# Mutating a minibinder against a HigA antidote protein

A tryptophan amid aliphatic side chains marks the binding site on the target, the HigA family addiction module antidote protein of Pelistega suis. A 68-residue minibinder initially met this site mainly through its third helix. All structures and binding effects described here were computed, and none has been tested experimentally.

Target sequence: MLMHNPPPPCDILREDVLPGLNMTVTEFARHLGYSREAMSRTLHGRTPITAQMAWRLEQAGISTAEMWLNLQMKYDLWQLKYQKSDVNIQPIKMLELA

Starting binder sequence: SFDEELKEFWDRAKELIEKGAPESEIKKLIEEFAEKHKDVSEELQKKLNFIKVQIILLMYEHGYYPNQ

## Round 1: L57F, E61D

Binder Leu57 lay against target Ile62, Ser63 and Trp68, while binder Glu61 hydrogen-bonded to target Ser63 and touched Met67. L57F with E61D was predicted to impair binding severely. No reliable complex emerged to explain why, and the starting sequence remained the working design.

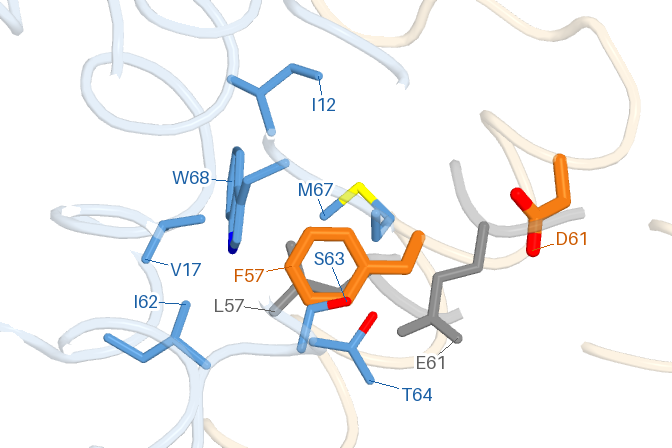
L57F and E61D (old side chains gray, new orange) are shown with target Ser63, Met67 and Trp68 (blue). In every panel, a dashed line is a polar contact in that particular model; the text follows the consensus of the predictions, so the two can differ.

## Round 2: L57F, E61P, Y65R, Q68E

These mutations replaced the same pair, plus binder Tyr65, which touched target His4, Pro6 and Pro7, and binder Gln68, which lacked steady contacts. Predicted affinity decreased sharply. The binder's placement was uncertain, and proline may have disturbed its helix.

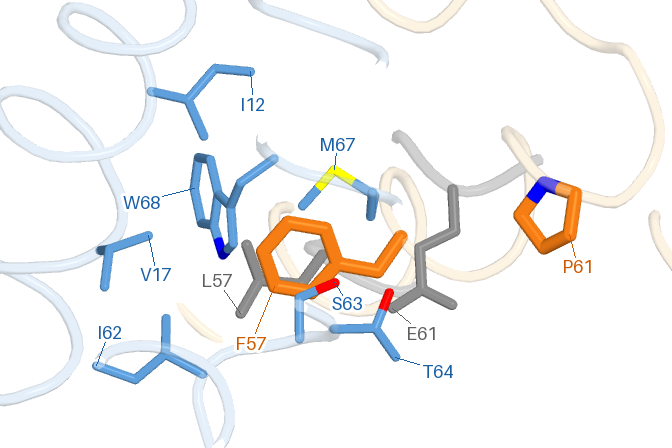
L57F and E61P appear with target Ser63, Met67 and Trp68.

## Round 3: N49D, F50W, L57P, E61F

Binder Asn49 and Phe50, touching target Gly20 and Leu21 respectively, changed along with binder Leu57 and Glu61. The set was computed to be unfavorable. It gave no dependable pose, possibly because proline interrupted the helix's backbone hydrogen bonds.

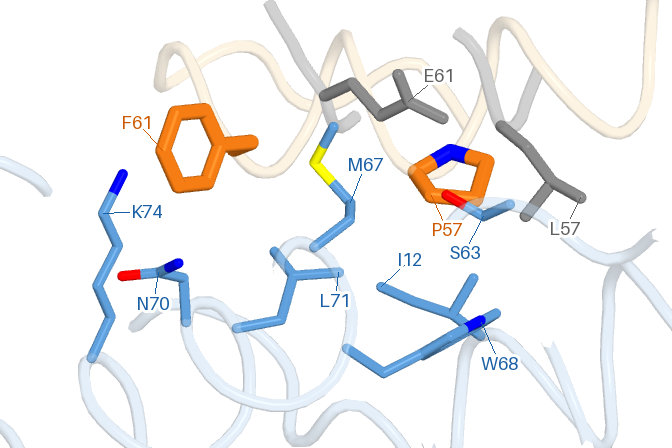
L57P and E61F appear with target Met67, Trp68 and Leu71.

## Round 4: L44D, Q54N

Binder Leu44 had no steady target contact, whereas Gln54 hydrogen-bonded to the backbone of target Gly61. With L44D and Q54N, the binder was predicted to bind much more tightly and became the working design.

Asp44 stayed off the interface, but Asn54 bonded to the backbones of both target Gly61 and Ser63. Binder Val53 gained packing against target Leu21, as did binder Tyr60 against target Asp16. The shorter amide probably fitted this stretch of backbone better, although neither mutation was tested alone.

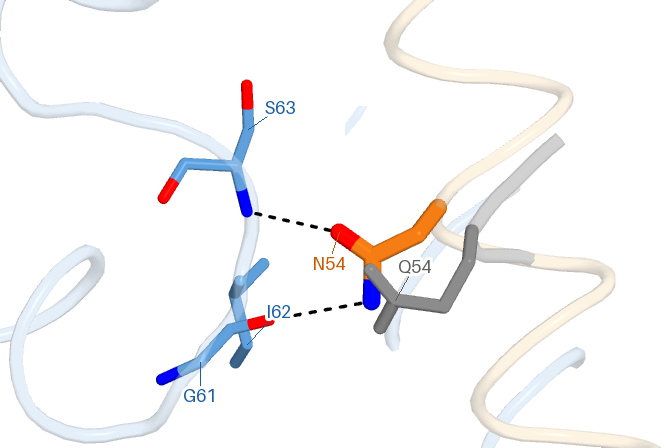
Q54N is shown beside target Gly61, Ile62 and Ser63.

## Round 5: I56M, E61T

Binder Ile56 rested on target Asp16, and binder Glu61 now touched only target Met67. Together, I56M and E61T were expected to hurt considerably. Both new residues kept the same partners, leaving the loss unexplained.

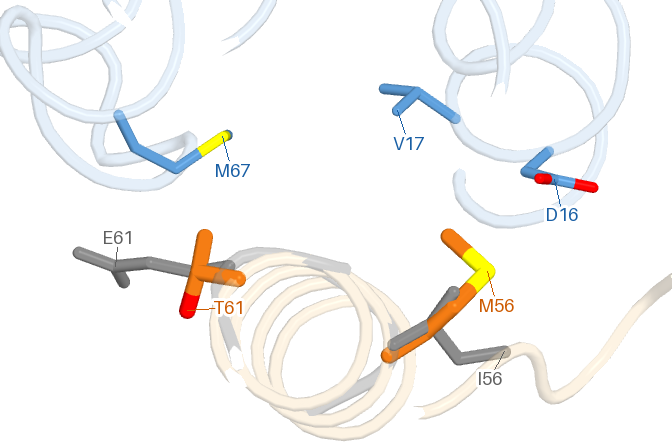
I56M and E61T appear with target Asp16, Val17 and Met67.

## Round 6: N49Q, F50K, N54R, L57Y

Binder Asn49 grazed target Gly20, and binder Phe50 now met target Gly61. They changed alongside the backbone-bonding Asn54 and Leu57, which nestled among target Val17, Ile62, Ser63, Met67 and Trp68. The variant was predicted to bind far more weakly.

It adopted a different pose, with salt bridges from Lys50 to target Glu15 and from Arg54 to target Glu15 and Asp16. These apparently could not compensate for losing the original fit.

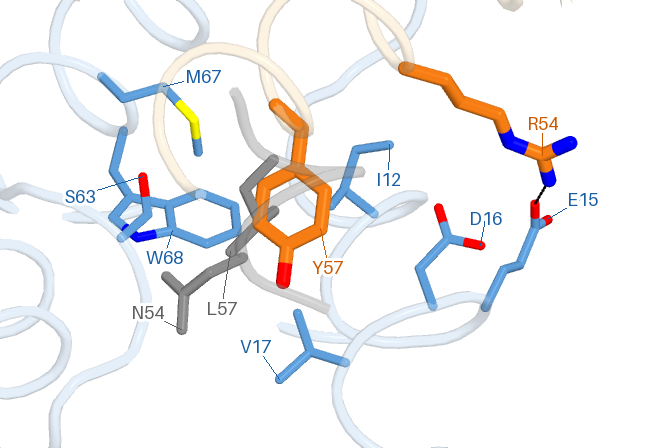
L57Y and N54R appear with target Glu15, Asp16 and Met67.

## Round 7: I56Y, Y60F

Binder Ile56 and Tyr60 both contacted target Asp16; the tyrosine also hydrogen-bonded to it and touched target Pro7 and Ile12. This double mutation was computed to be highly unfavorable. Tyr56 still met target Asp16, but Phe60 lacked the hydrogen bond, and both it and binder Gln68 lost target Pro7. The missing hydroxyl was a plausible cause, as was added bulk at position 56.

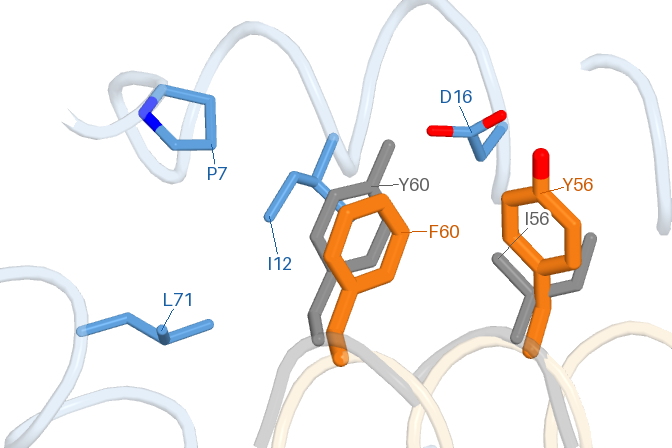
Y60F and I56Y appear with target Pro7, Ile12 and Asp16.

## Round 8: F50A, E61R

F50A and E61R replaced residues touching target Gly61 and Met67, respectively. Predicted affinity decreased. Ala50 only brushed target Gly20 and Leu21, while Arg61 kept its partner. Binder Asn54 lost both backbone bonds and Val53 lost target Leu21, suggesting that the damage spread to neighboring contacts.

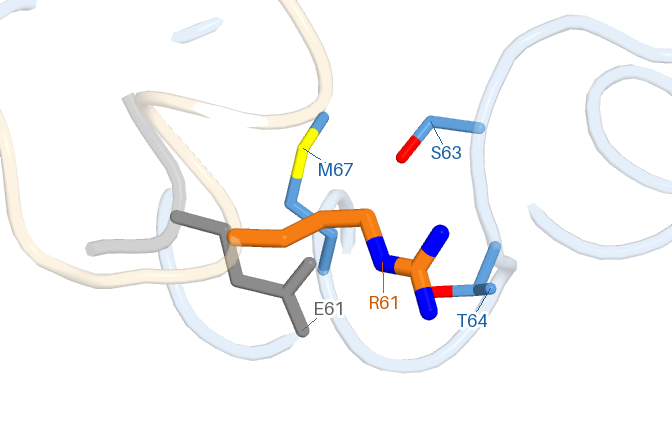
E61R is shown near target Ser63, Thr64 and Met67.

## Round 9: L57Q, Y60H

Binder Leu57 occupied the patch around target Trp68, and binder Tyr60 spanned target Pro7, Ile12 and Asp16. L57Q with Y60H was predicted to impair binding greatly. The variant could not be placed reliably, perhaps because more polar side chains suited these largely hydrophobic surfaces poorly.

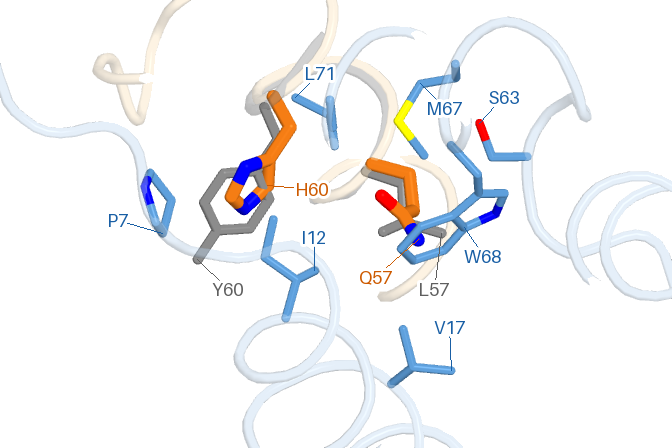
L57Q and Y60H are overlaid on the working design's pose near target Ile12 and Trp68.

## Round 10: F50L, Y65D

Binder Phe50 leaned on target Gly61, and binder Tyr65 on target Pro7. F50L and Y65D were expected to help, and both entered the working design. Leu50 met target Leu21 and Asp65 met target Met3, while binder Gln68 left target Pro7. Pairing two leucines may have improved hydrophobic packing, though either mutation could have been responsible.

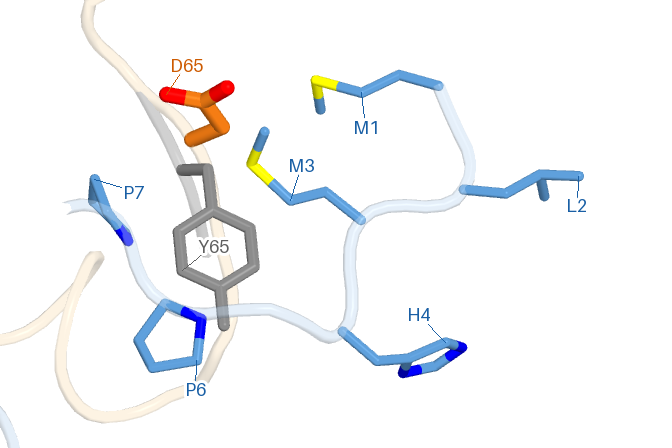
Y65D is shown with target Met3, His4 and Pro7.

## Round 11: N49Q, L57M

Binder Asn49 skimmed target Gly20 and Leu21, while binder Leu57 held its hydrophobic patch. The N49Q, L57M variant was predicted to bind more weakly. Gln49 packed against target Leu21. Met57 gained target Ile12 but lost Val17, Ile62 and Met67, suggesting that branched leucine filled the site better.

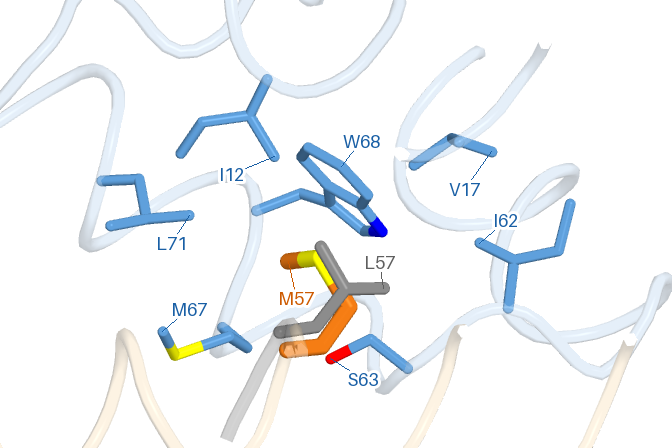
L57M appears among target Ile12, Val17, Ile62 and Trp68.

## Round 12: N49S, N54T

These mutations replaced the lightly engaged binder Asn49 and the Asn54 amide bonded to target Gly61 and Ser63. A large decrease in predicted affinity followed. Ser49 grazed target Gly20, Thr54 had no steady partner, and the pose shifted. New contacts elsewhere, including a bond from binder Glu61 to target Ser63, apparently failed to replace the backbone bonds.

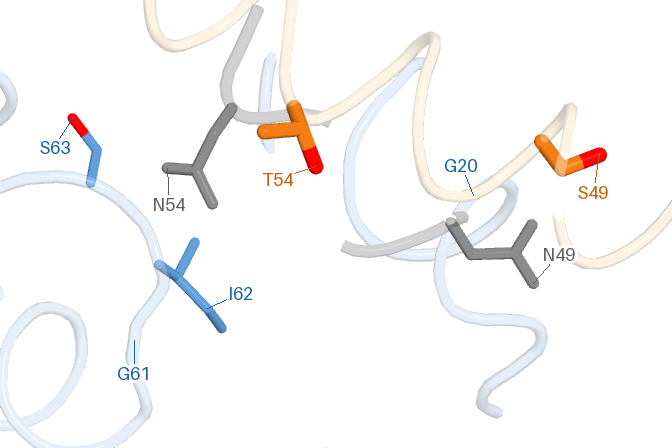
N54T and N49S appear with target Gly20, Gly61 and Ser63.

## Round 13: L57V, Y60S

L57V and Y60S shortened the binder side chains facing target Trp68 and Asp16, respectively. The pair was computed to be strongly unfavorable. Val57 retained only target Met67 and Trp68, and Ser60 only target Ile12. Both were probably too short to cover the original surfaces.

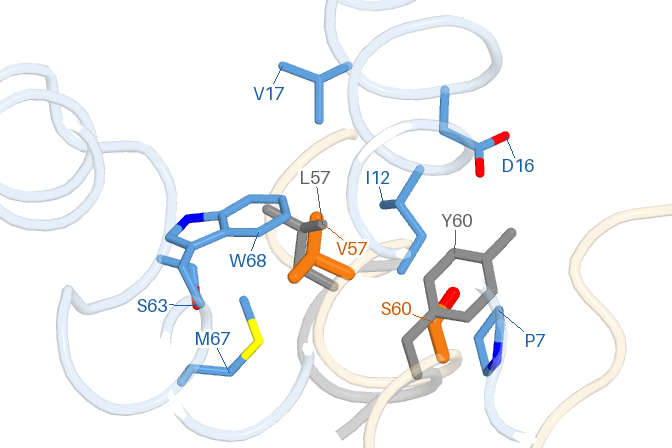
L57V and Y60S appear with target Ile12, Asp16 and Trp68.

## Round 14: K7A, E23A, N49R, N67H

Binder Lys7 had no steady partner, Glu23 brushed target Met1, Asn49 skimmed target Gly20 and Leu21, and binder Asn67 hydrogen-bonded to target Asp16. The four mutations were predicted to improve binding and joined the working design.

Neither alanine engaged the target. Arg49 lay along target Leu21 and Asn22, while His67 kept the bond to target Asp16 and added packing against it. Broader contact at both ends of the interface may explain the gain, but individual contributions were not separated.

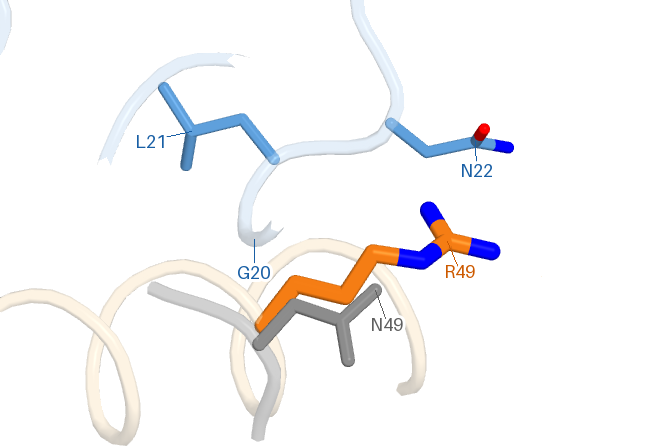
N49R is shown beside target Gly20, Leu21 and Asn22.

## Round 15: D11N, E43K

Binder Asp11 and Glu43 made no lasting target contacts. D11N with E43K left predicted affinity essentially unchanged and was not retained. The replacements also stayed off the interface, probably making their charge unimportant.

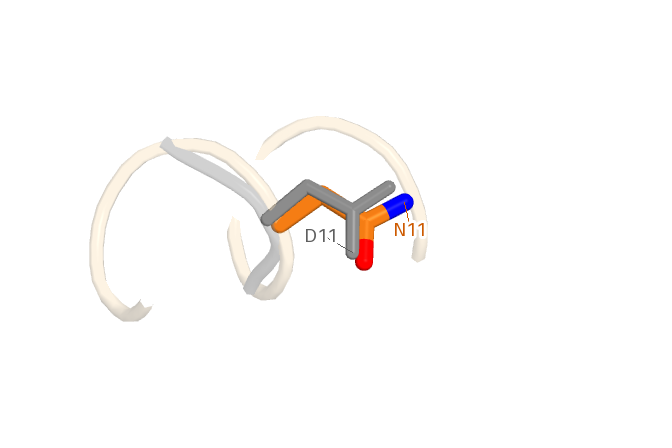
D11N is shown with no target residue nearby.

## Round 16: E61D, H67F

Binder Glu61 touched target Met67, and binder His67 bonded to target Asp16. E61D and H67F together were expected to hurt. Asp61 kept its partner, but Phe67 lost steady contact, plausibly because its ring offered the carboxylate no hydrogen-bond donor.

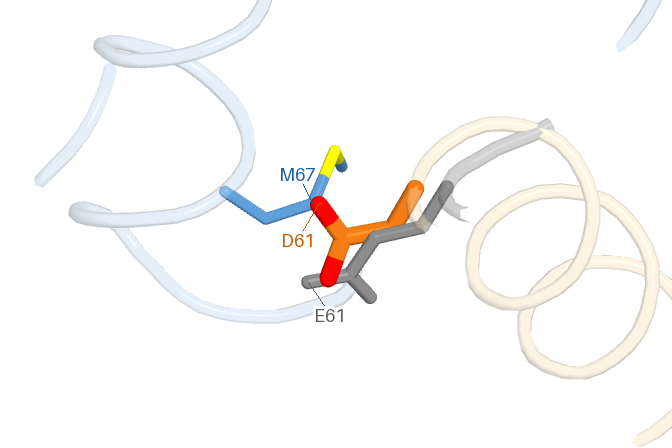
E61D is shown beside target Met67.

## Round 17: A34Q, K52V

Neither binder Ala34 nor Lys52 consistently touched the target. A34Q with K52V was computed to be roughly neutral, and the working design stood. The new side chains likewise found no partners.

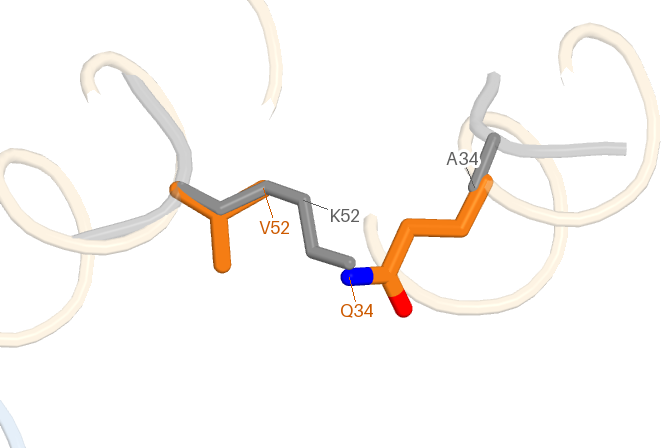
A34Q and K52V appear without nearby target residues.

## Round 18: F9L, Q45M

Binder Phe9 and Gln45 also lay outside the interface. With F9L and Q45M, the binder was predicted to bind about as tightly as before. Neither replacement made steady target contact, and neither was kept.

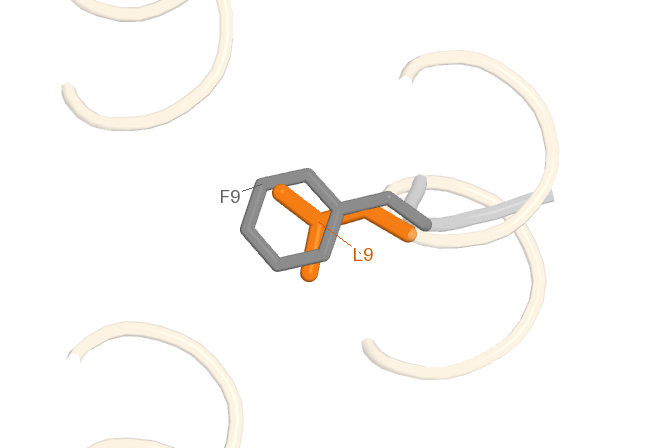
F9L is shown with no target residue in range.

## The final design and what the target favors

The best design came from round 14 and carried K7A, E23A, L44D, N49R, F50L, Q54N, Y65D and N67H. Its interface was modeled confidently, and it was predicted to bind much more tightly than the starting binder.

Final binder sequence: SFDEELAEFWDRAKELIEKGAPASEIKKLIEEFAEKHKDVSEEDQKKLRLIKVNIILLMYEHGYDPHQ

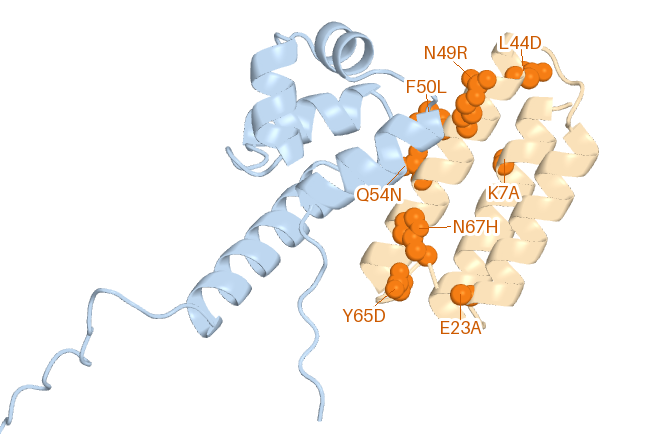
The final complex shows the target in pale blue, the binder in pale orange and the mutated side chains as orange spheres.

The predictions favored a binder helix presenting three central side chains: Asn54, a short amide for the target backbone at Gly61 and Ser63; Leu57, a branched hydrophobe for the patch around target Trp68; and Tyr60, with a ring for target Pro7 and Ile12 and a hydroxyl for target Asp16. Binder Leu50, Val53 and Ile56 supplied aliphatic support, and Glu61 covered target Met67. At the edges, the favored design placed a long Arg49 against target Leu21 and Asn22, and a hydrogen-bonding His67 against target Asp16.

The predictions disfavored combinations that put proline in the contact helix, replaced binder Asn54, Leu57, Tyr60 or Glu61, or removed a hydrogen-bond donor to target Asp16. Because mutations always came in groups, these preferences at single positions remain inferences.